The target is an HMA domain-containing protein from Lapidilactobacillus: MEQLTITLEPLACQSCFEQIQDALEQQPGVGEVAAYFKTNKLVIQFNLKSTSDAELEKVVTSMGYNVAKTSVAR

The starting binder is an antibody Fv, with its heavy (H:) and light (L:) chains each numbered sequentially: VH: QITLKESGPTLVKPTQTLTLTCTVSGFSLTSAFVHWIRQPPGKALEWLGVIAILGVTRYNAAFMSRLTITKDNSKNQVVLTMNNMDPVDTATYYCARDYLGRPAFDYWGQGTLVTVSS VL: DIQMTQSPSSLSASVGDRVTITCKASQDVNIAVAWYQQKPGKAPKLLIYDASTRHTGVPDRFSGSGYGTDFTFTISSLQPEDIATYFCQQGFSYPFTFGQGTKLEIK

Backbone model:
């Protein structure tokens, strides 16, 4: 599995992170999603055969949240 | 002009299922969250649940076993289903739009009073 | 669940007075607090979100402040049309919860 880290523009709410986490966990090929409110980060385990970092970023932006940066680790 | 309107039965018998429809106008259900909130007579507001832009739902755990929220984006409708109604569920039921990134309710329906009695 | 406790539960004030209502959260809610006005028989109306930001069209006599657990809502110069019940609401963590309300009357 690959690891995607998404850093969001700052949010005031933990529930916003939970909504994003829920949406990502429903996507095909996504494993564990960890949300870090204090650093505005989501860490996503995913399978390149089923999805991509670009597709997962689109899930976040389609919900109306601003992505500041992303990084992928193998 | 943004509006939300609740419709459905105003009188329900104990144990029956309540179904309420929120019809929205002036915005798309693909661009906003819709919540259900109720207010028992003379009491504080109670949050019931939300349906997000992509259709993900969250429910208040106190009602979770009896609640379902669904939507049809093309019909501009959000539907609340609440099973096994009890007289303590008598309240005014509201649907409300979530002000993005702030979880605050910027537009509310007028509300509908649902009375649960035999 | 995060409890939102308002003070006072009711108050009576004169036109032109400065009115202050407080709301205490049982846990840290950052700035994720909103304030609403509700008149009898009507839906709540959003006044303040993110603790201190006025919603569009809300008069500047309404203001809010706070962070973490302690929040304050202020009407700088009370007007006759401000008779209503006022609520705080936290949006930090599910389930979202509301204060019990403060009934404001004019002497």
């Amino acid at each position: 599995m690959e690891q995607l880290t998404i850093t969001l523009e700052p949010l005031a709410c933990q529930s916003c992170f939970e909504q994003i986490q829920d949406a990502l966990e429903q996507q095909p090929g996504v494993g564990e999603v960890a949300a870090y409110f204090k650093t505005n980060k989501l860490v996503i385990q995913f399978n390149l055969k089923s999805t991509s970092d670009a597709e997962l970023e689109k899930v976040v932006t389609s919900m109306g949240y601003n992505v500041a940066k992303t990084s992928v680790a193998r | 002009q943004i509006t939300l309107k609740e419709s459905g039965p105003t009188l329900v018998k104990p144990t029956q299922t309540l179904t309420l429809t929120c019809t929205v106008s002036g915005f798309s259900l693909t661009s906003a969250f819709v919540h259900w909130i109720r207010q028992p007579p003379g009491k504080a507001l109670e949050w019931l649940g939300v349906i997000a832009i992509l259709g993900v739902t969250r429910y208040n755990a106190a009602f979770m076993s009896r609640l379902t929220i669904t939507k049809d984006n093309s019909k501009n409708q959000v539907v609340l289903t609440m099973n096994n109604m009890d007289p303590v569920d008598t309240a005014t039921y509201y649907c409300a739009r979530d002000y993005l990134g702030r979880p605050a309710f910027d537009y509310w329906g007028q509300g509908t009073l649902v009375t649960v009695s035999s | 669940d995060i409890q939102m406790t308002q003070s006072p539960s009711s108050l009576s004030a004169s036109v032109g007075d400065r009115v202050t209502i407080t709301c205490k959260a049982s846990q840290d809610v950052n700035i994720a607090v909103a304030w609403y006005q509700q008149k009898p028989g009507k839906a709540p109306k959003l006044l303040i979100y993110d603790a201190s930001t006025r919603h569009t069209g809300v008069p500047d006599r309404f203001s809010g402040s706070g962070y973490g657990t302690d929040f304050t809502f202020t009407i700088s110069s009370l007007q006759p049309e401000d008779i209503a019940t006022y609520f705080c609401q936290q949006g930090f963590s599910y389930p979202f919860t509301f204060g019990q309300g403060t009934k404001l009357e004019i002497k």

All structures and outcomes here were computed, and none was measured in an assay.

## Step 1: Two acids and a phenylalanine

Relative to the starting parent, H:Phe33→Asp, H:Ile53→Glu and L:Tyr94→Phe greatly weakened the predicted association. In the parent, H:Phe33 rested on the target's Gln19 and H:Ile53 on Met63 (target residues carry no prefix). L:Tyr94 lay against Ser15, Glu18 and Gln19, hydrogen bonding to the last.

The variant could not be placed reliably on the target. Putting charges at two hydrophobic contacts may have been costly, though no mutation was tested alone.

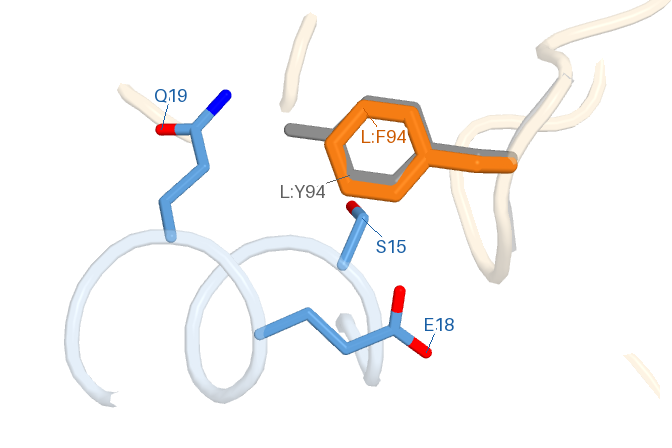
L:Tyr94→Phe laid onto the parent's pose, with the old side chain gray, the new one orange, and target residues Ser15, Glu18 and Gln19 blue. Dashes in these pictures mark polar contacts in a single prediction; the text counts only contacts that most of the models share.

## Step 2: Leucine, aspartate and phenylalanine

The variant with H:Phe33→Leu, L:Ala32→Asp and L:Tyr94→Phe performed far worse than the parent in the predictions. It had no dependable binding mode to inspect. L:Ala32 had grazed the target's Ala12, a poor partner for a carboxylate, but the two changes near Gln19 could also have mattered.

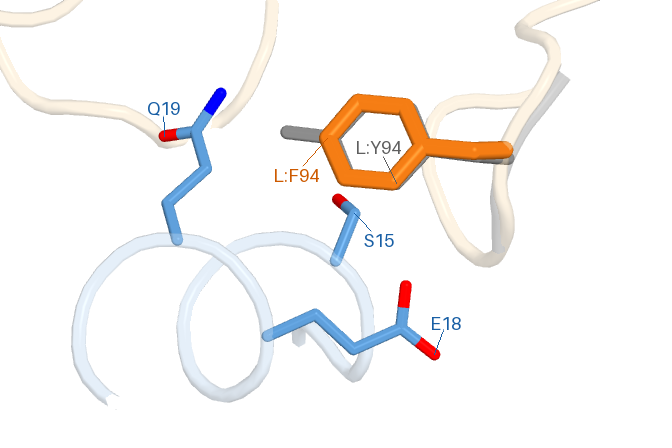
L:Tyr94→Phe beside the target's Ser15, Glu18 and Gln19.

## Step 3: A hydroxyl in CDR-H2

With H:Ala52→Ser in place, predicted binding rose. The alanine had made no consistent contact with the target, whereas the serine just reached Gln19. A small polar group plausibly suited the neighborhood of that amide, although no hydrogen bond appeared. This variant became the parent.

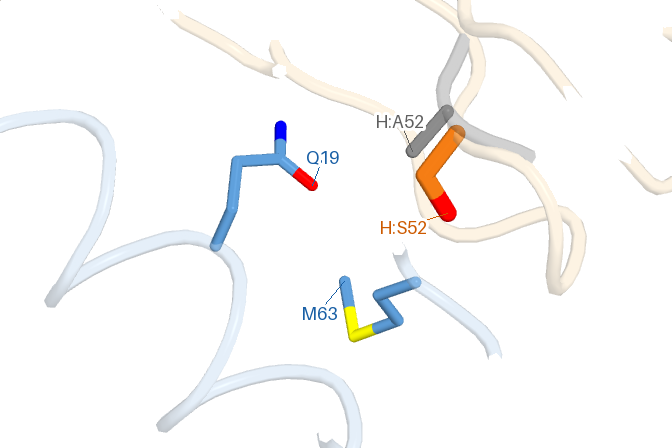
H:Ala52→Ser with the target's Gln19 and Met63.

## Step 4: Changes in three loops

Together, H:Arg102→Phe, L:Asn30→Ile and L:Phe96→His were predicted to make the antibody a much less potent binder. In the parent, H:Arg102 had no lasting target contact, L:Asn30 brushed Ala12 and Phe37, and L:Phe96 sat against Ser15. Disturbing that last contact is one possible explanation, but no trustworthy complex emerged to check it against.

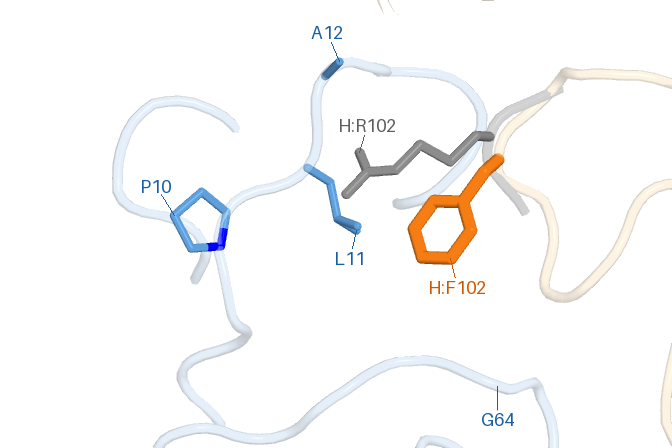
H:Arg102→Phe laid onto the parent's pose, with the target's Pro10, Leu11, Ala12 and Gly64.

## Step 5: Leucine at L:94

When L:Tyr94→Leu went into the binder, predicted affinity fell sharply. The tyrosine had covered Ser15 and Glu18 and hydrogen bonded to Gln19, while the leucine variant found no convincing position on the target. Leucine lacks both the flat ring and the hydroxyl, so this step alone could not say which was missed.

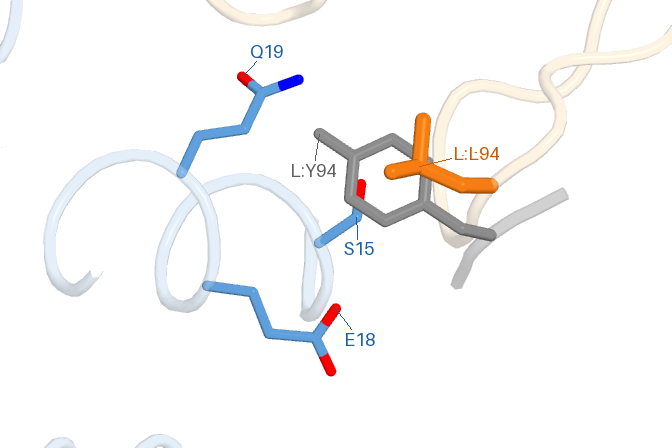
L:Tyr94→Leu near the target's Ser15, Glu18 and Gln19.

## Step 6: Glutamine, valine and phenylalanine

The modelled interface for H:Phe33→Gln, L:Ala32→Val and L:Tyr94→Phe was likely far better than the parent's. H:Gln33 hydrogen bonded to Gln19, where phenylalanine had only packed. L:Val32 kept the contact with Ala12 and added Cys13, which L:Phe92 gave up. L:Phe94 lost the tyrosine's hydrogen bond and lay against Ser15 and Gln19.

Gln19 had thus changed polar partners, which may explain why L:Tyr94→Phe was acceptable in this company. The credit could not be divided, and all three mutations were carried forward.

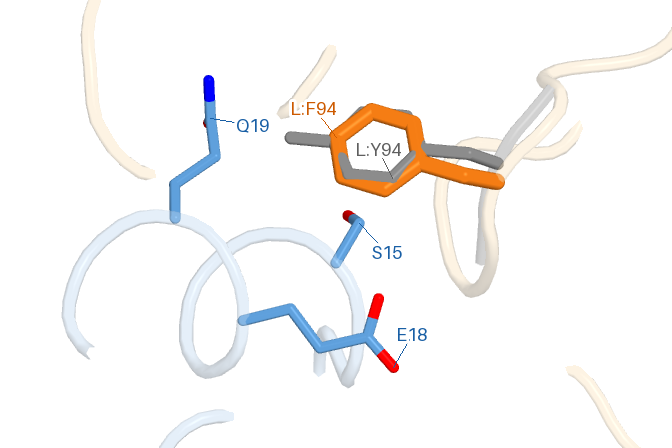
L:Tyr94→Phe shown with the target's Ser15, Glu18 and Gln19.

## Step 7: Leucine in CDR-H3

Relative to the parent, H:Tyr99→Leu strengthened the computed association. Neither side chain touched the target consistently, but the neighboring H:Leu100 now settled against Tyr65. The benefit was probably indirect, perhaps through a change in how the loop sat. This variant became the parent.

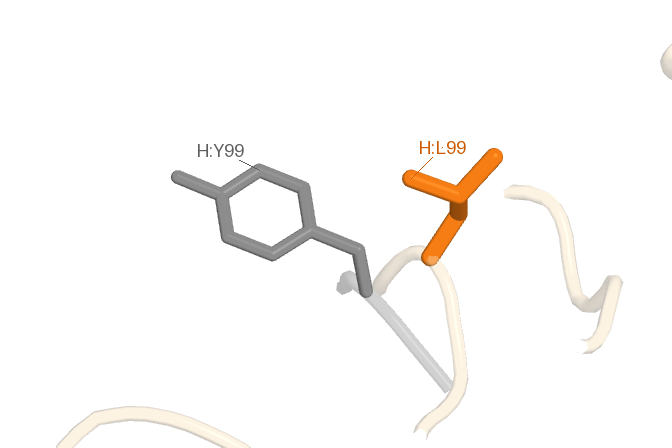
H:Tyr99→Leu, with the old binder laid onto the new pose and no target residue close enough to draw.

## Step 8: One more carbon at H:50

The H:Val50→Leu variant was predicted to perform worse than the parent. Both residues only skimmed Gln19, so the direct contact did not explain the drop. Elsewhere, H:Leu100 traded Tyr65 for Met63, suggesting that the added bulk shifted the fit.

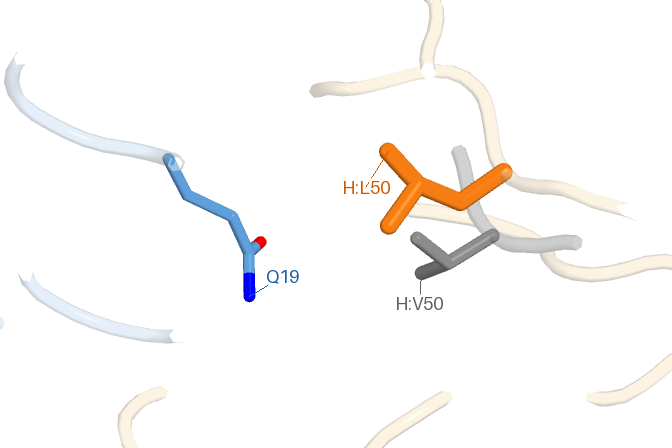
H:Val50→Leu next to the target's Gln19.

## Step 9: Asparagine, serine and tyrosine

With H:Ile53→Asn, H:Arg58→Ser and L:Ser93→Tyr in place, modelled binding fell steeply. H:Arg58 had formed salt bridges with Glu18 and Asp22, while serine scarcely reached Asp22. H:Asn53 exchanged packing on Met63 for hydrogen bonds to Ser62, and H:Leu100 lost Tyr65.

L:Tyr93 gained a contact with Gln14, as did L:Phe92 with Cys13. These additions apparently could not repay the lost charge pairing and hydrophobic packing.

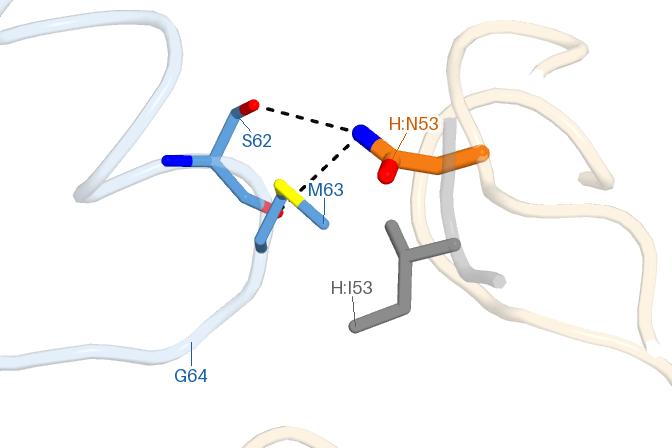
H:Ile53→Asn with the target's Ser62, Met63 and Gly64.

## Step 10: A more polar light chain

The combination of L:Ile31→Arg, L:Phe92→His and L:Phe96→Tyr left the binder's expected potency about equal to the parent's. L:Arg31 met Ala12 more fully than isoleucine had, and L:Tyr96 added a hydrogen bond to its packing on Ser15. L:His92 no longer packed against Ala12 or Phe37 but kept the backbone hydrogen bonds to Gln14 and Ser15. Gains and losses may have cancelled, and the parent was retained.

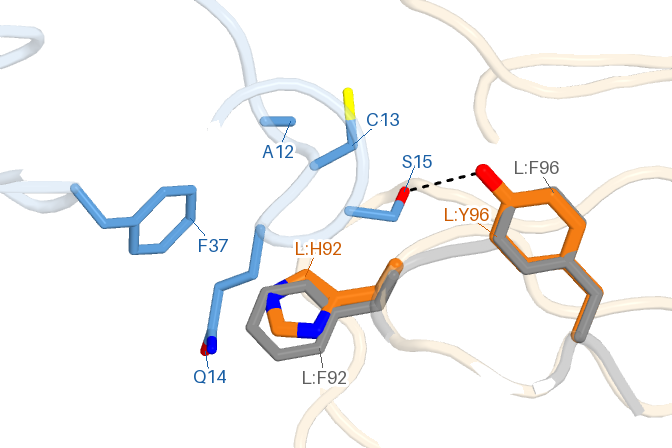
L:Phe92→His and L:Phe96→Tyr among the target's Ala12, Cys13, Gln14, Ser15 and Phe37.

## Step 11: Asparagine, tyrosine and methionine

When H:Val50→Asn, H:Arg58→Tyr and L:Asn30→Met were introduced, computed affinity dropped a long way. H:Tyr58 leaned on Gln19 and Asp22 but had no charge to sustain the salt bridges. H:Asn50, like valine, only grazed Gln19, and L:Met30 added Phe37 to the Ala12 contact.

H:Val56 also lost Gln26, and L:Phe94 lost a contact it had with Glu18 in the parent. As in step 9, removing the arginine was a likely but unisolated cause.

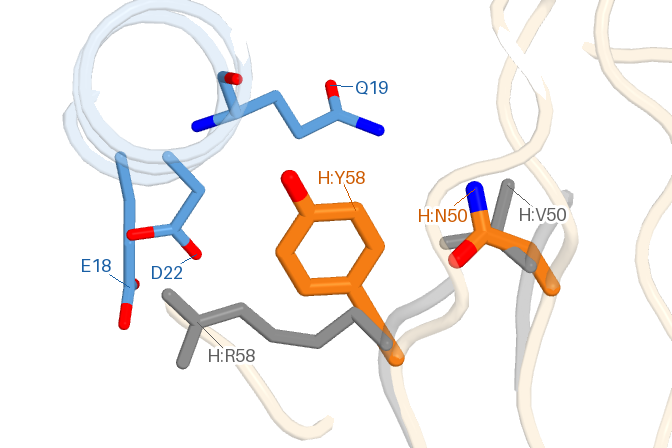
H:Arg58→Tyr and H:Val50→Asn with the target's Glu18, Gln19 and Asp22.

## Step 12: Lysine at H:54

The predicted interface for H:Leu54→Lys was likely worse than the parent's. Lysine kept leucine's contact with Met63 and added a hydrogen bond to Ser62, but H:Val56 came away from Ala23 and H:Leu100 from Gly64. The new bond may not have covered those losses or the cost of holding a charge beside methionine.

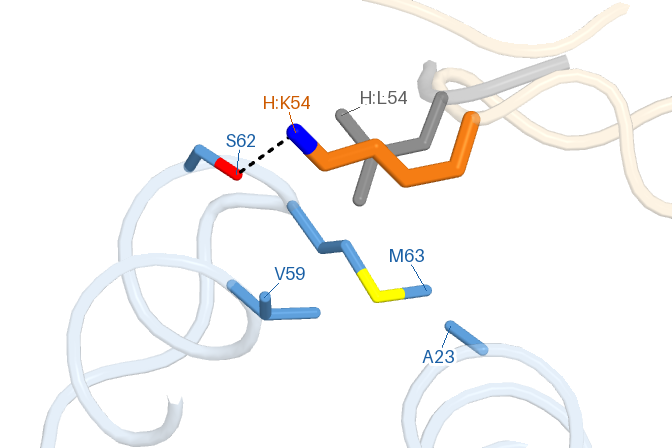
H:Leu54→Lys near the target's Ala23, Val59, Ser62 and Met63.

## Step 13: Larger residues in CDR-H2 and CDR-H3

The variant carrying H:Ser52→Asp, H:Leu100→Tyr and H:Gly101→Met performed on par with the parent in the predictions. H:Met101 packed against Tyr65, which glycine had only brushed, while H:Tyr100 replaced leucine's hold on Gly64 and Tyr65 with glancing contacts. H:Asp52 stayed marginal, H:Leu54 lost Met63, and H:Val56 lost Ala23. Packing seemed to have been redistributed without net benefit, and the mutations were not kept.

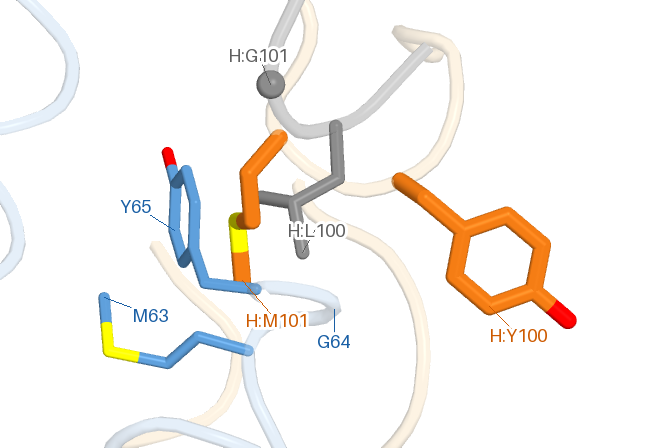
H:Gly101→Met and H:Leu100→Tyr by the target's Met63, Gly64 and Tyr65, with the old binder laid onto the new pose.

## Step 14: Tyrosine, proline and methionine

Relative to the parent, H:Arg58→Tyr, L:Phe94→Pro and L:Phe96→Met severely weakened the predicted association. They removed the charge facing Glu18 and Asp22 along with two rings that had rested on Ser15. Any of these losses could have contributed, and the modelled complex was too uncertain to show new contacts.

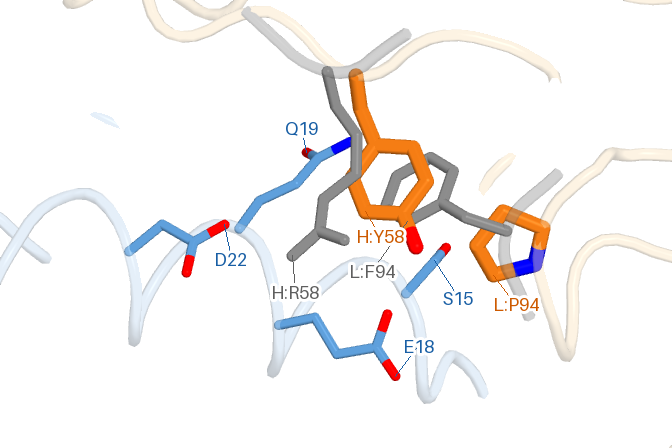
L:Phe94→Pro and H:Arg58→Tyr with the target's Ser15, Glu18, Gln19 and Asp22.

## Step 15: A phenylalanine and two leucines

With H:Gln33→Phe, L:Asn30→Leu and L:Phe94→Leu in place, expected binding fell far below the parent's. No reliable docking arrangement remained. The mutations took away the amide that bonded to Gln19, changed a neighbor of Ala12, and removed the ring spanning Ser15, Glu18 and Gln19. Step 5 made leucine at L:94 a natural suspect.

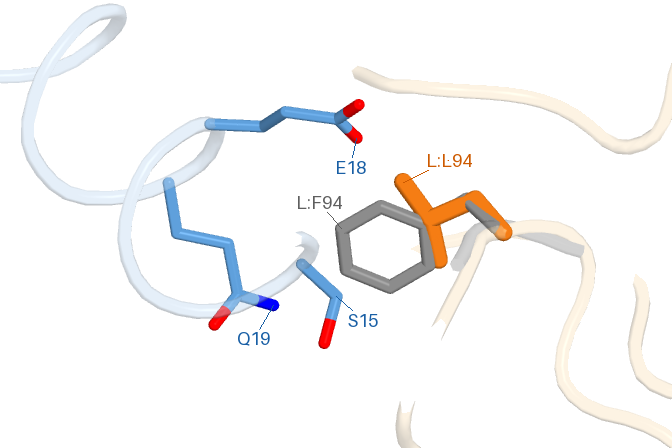
L:Phe94→Leu beside the target's Ser15, Glu18 and Gln19.

## Step 16: Tryptophan at L:94

L:Phe94→Trp was predicted to make the binder less potent than the parent. Tryptophan still covered Ser15 and Glu18 and even hydrogen bonded to Glu18, but it no longer packed against Gln19. The site seemed to favor a single aromatic ring over the bulkier indole.

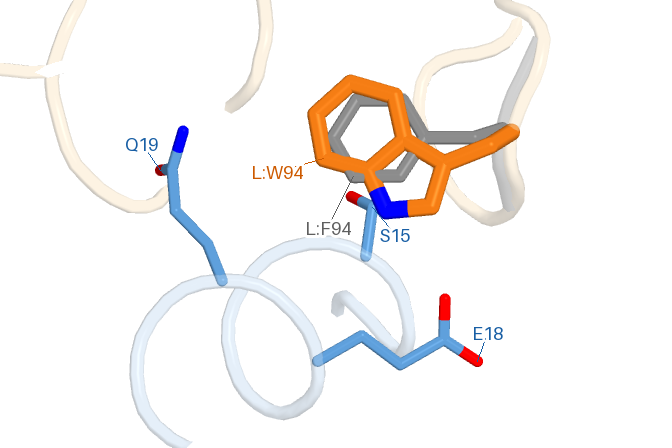
L:Phe94→Trp with the target's Ser15, Glu18 and Gln19.

## Step 17: Arginine at L:32

When L:Val32→Arg went into the binder, predicted affinity fell heavily. Valine had nestled against Ala12 and Cys13. Arginine stayed on Ala12 and hydrogen bonded to its backbone, but ceded Cys13 to L:Phe92, which also gained a backbone hydrogen bond to Ser15. A long, charged side chain probably fitted poorly against these small, largely nonpolar residues.

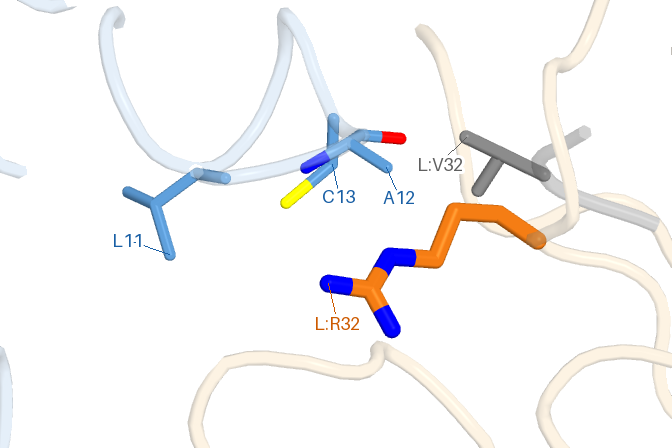
L:Val32→Arg near the target's Leu11, Ala12 and Cys13.

## What the predictions favor

The best design was the variant from step 7, with predicted binding far better than that of the start. It carried H:Phe33→Gln, H:Ala52→Ser, H:Tyr99→Leu, L:Ala32→Val and L:Tyr94→Phe, and its interface was modelled with confidence.

Its sequence: VH: QITLKESGPTLVKPTQTLTLTCTVSGFSLTSAQVHWIRQPPGKALEWLGVISILGVTRYNAAFMSRLTITKDNSKNQVVLTMNNMDPVDTATYYCARDLLGRPAFDYWGQGTLVTVSS VL: DIQMTQSPSSLSASVGDRVTITCKASQDVNIVVAWYQQKPGKAPKLLIYDASTRHTGVPDRFSGSGYGTDFTFTISSLQPEDIATYFCQQGFSFPFTFGQGTKLEIK

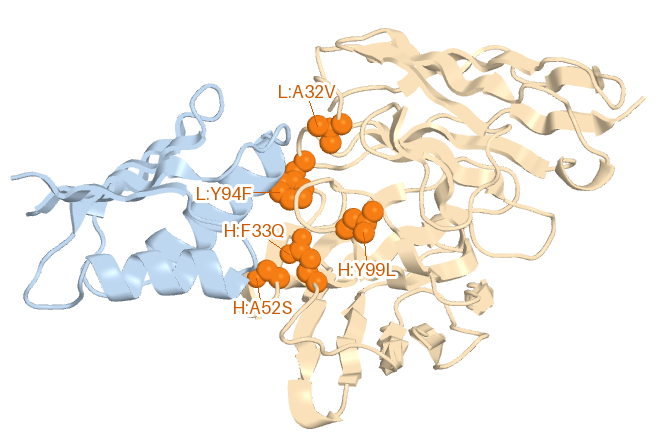
The whole final complex, with the target pale blue, the binder pale orange and the side chains that differ from the start as orange spheres.

Along the target helix bearing Ser15, Glu18, Gln19 and Asp22, the predictions favored rings flanked by matched polar partners. That meant phenylalanine at L:94, a six-membered ring at L:96, glutamine at H:33 for Gln19, and arginine at H:58 for the two acids, although the last three positions were only varied in combinations. The backbones of L:Gly91 and L:Phe92 anchored the start of this helix.

On either side, they favored uncharged packing: a compact valine at L:32 against Ala12 and Cys13, H:Pro103 against Cys13 and Cys16, H:Val56 against Ala23 and Gln26, H:Ile53 and H:Leu54 against Met63, and H:Leu100 against Gly64 and Tyr65. Serine at H:52 and leucine at H:99 helped with little or no direct contact.

The predictions argued against leucine or tryptophan at L:94, arginine at L:32, lysine at H:54, leucine at H:50, and combinations that removed H:Arg58. Several of those variants gained a hydrogen bond and still ranked lower, so a new bond looked like a poor trade when it cost established packing or salt bridges.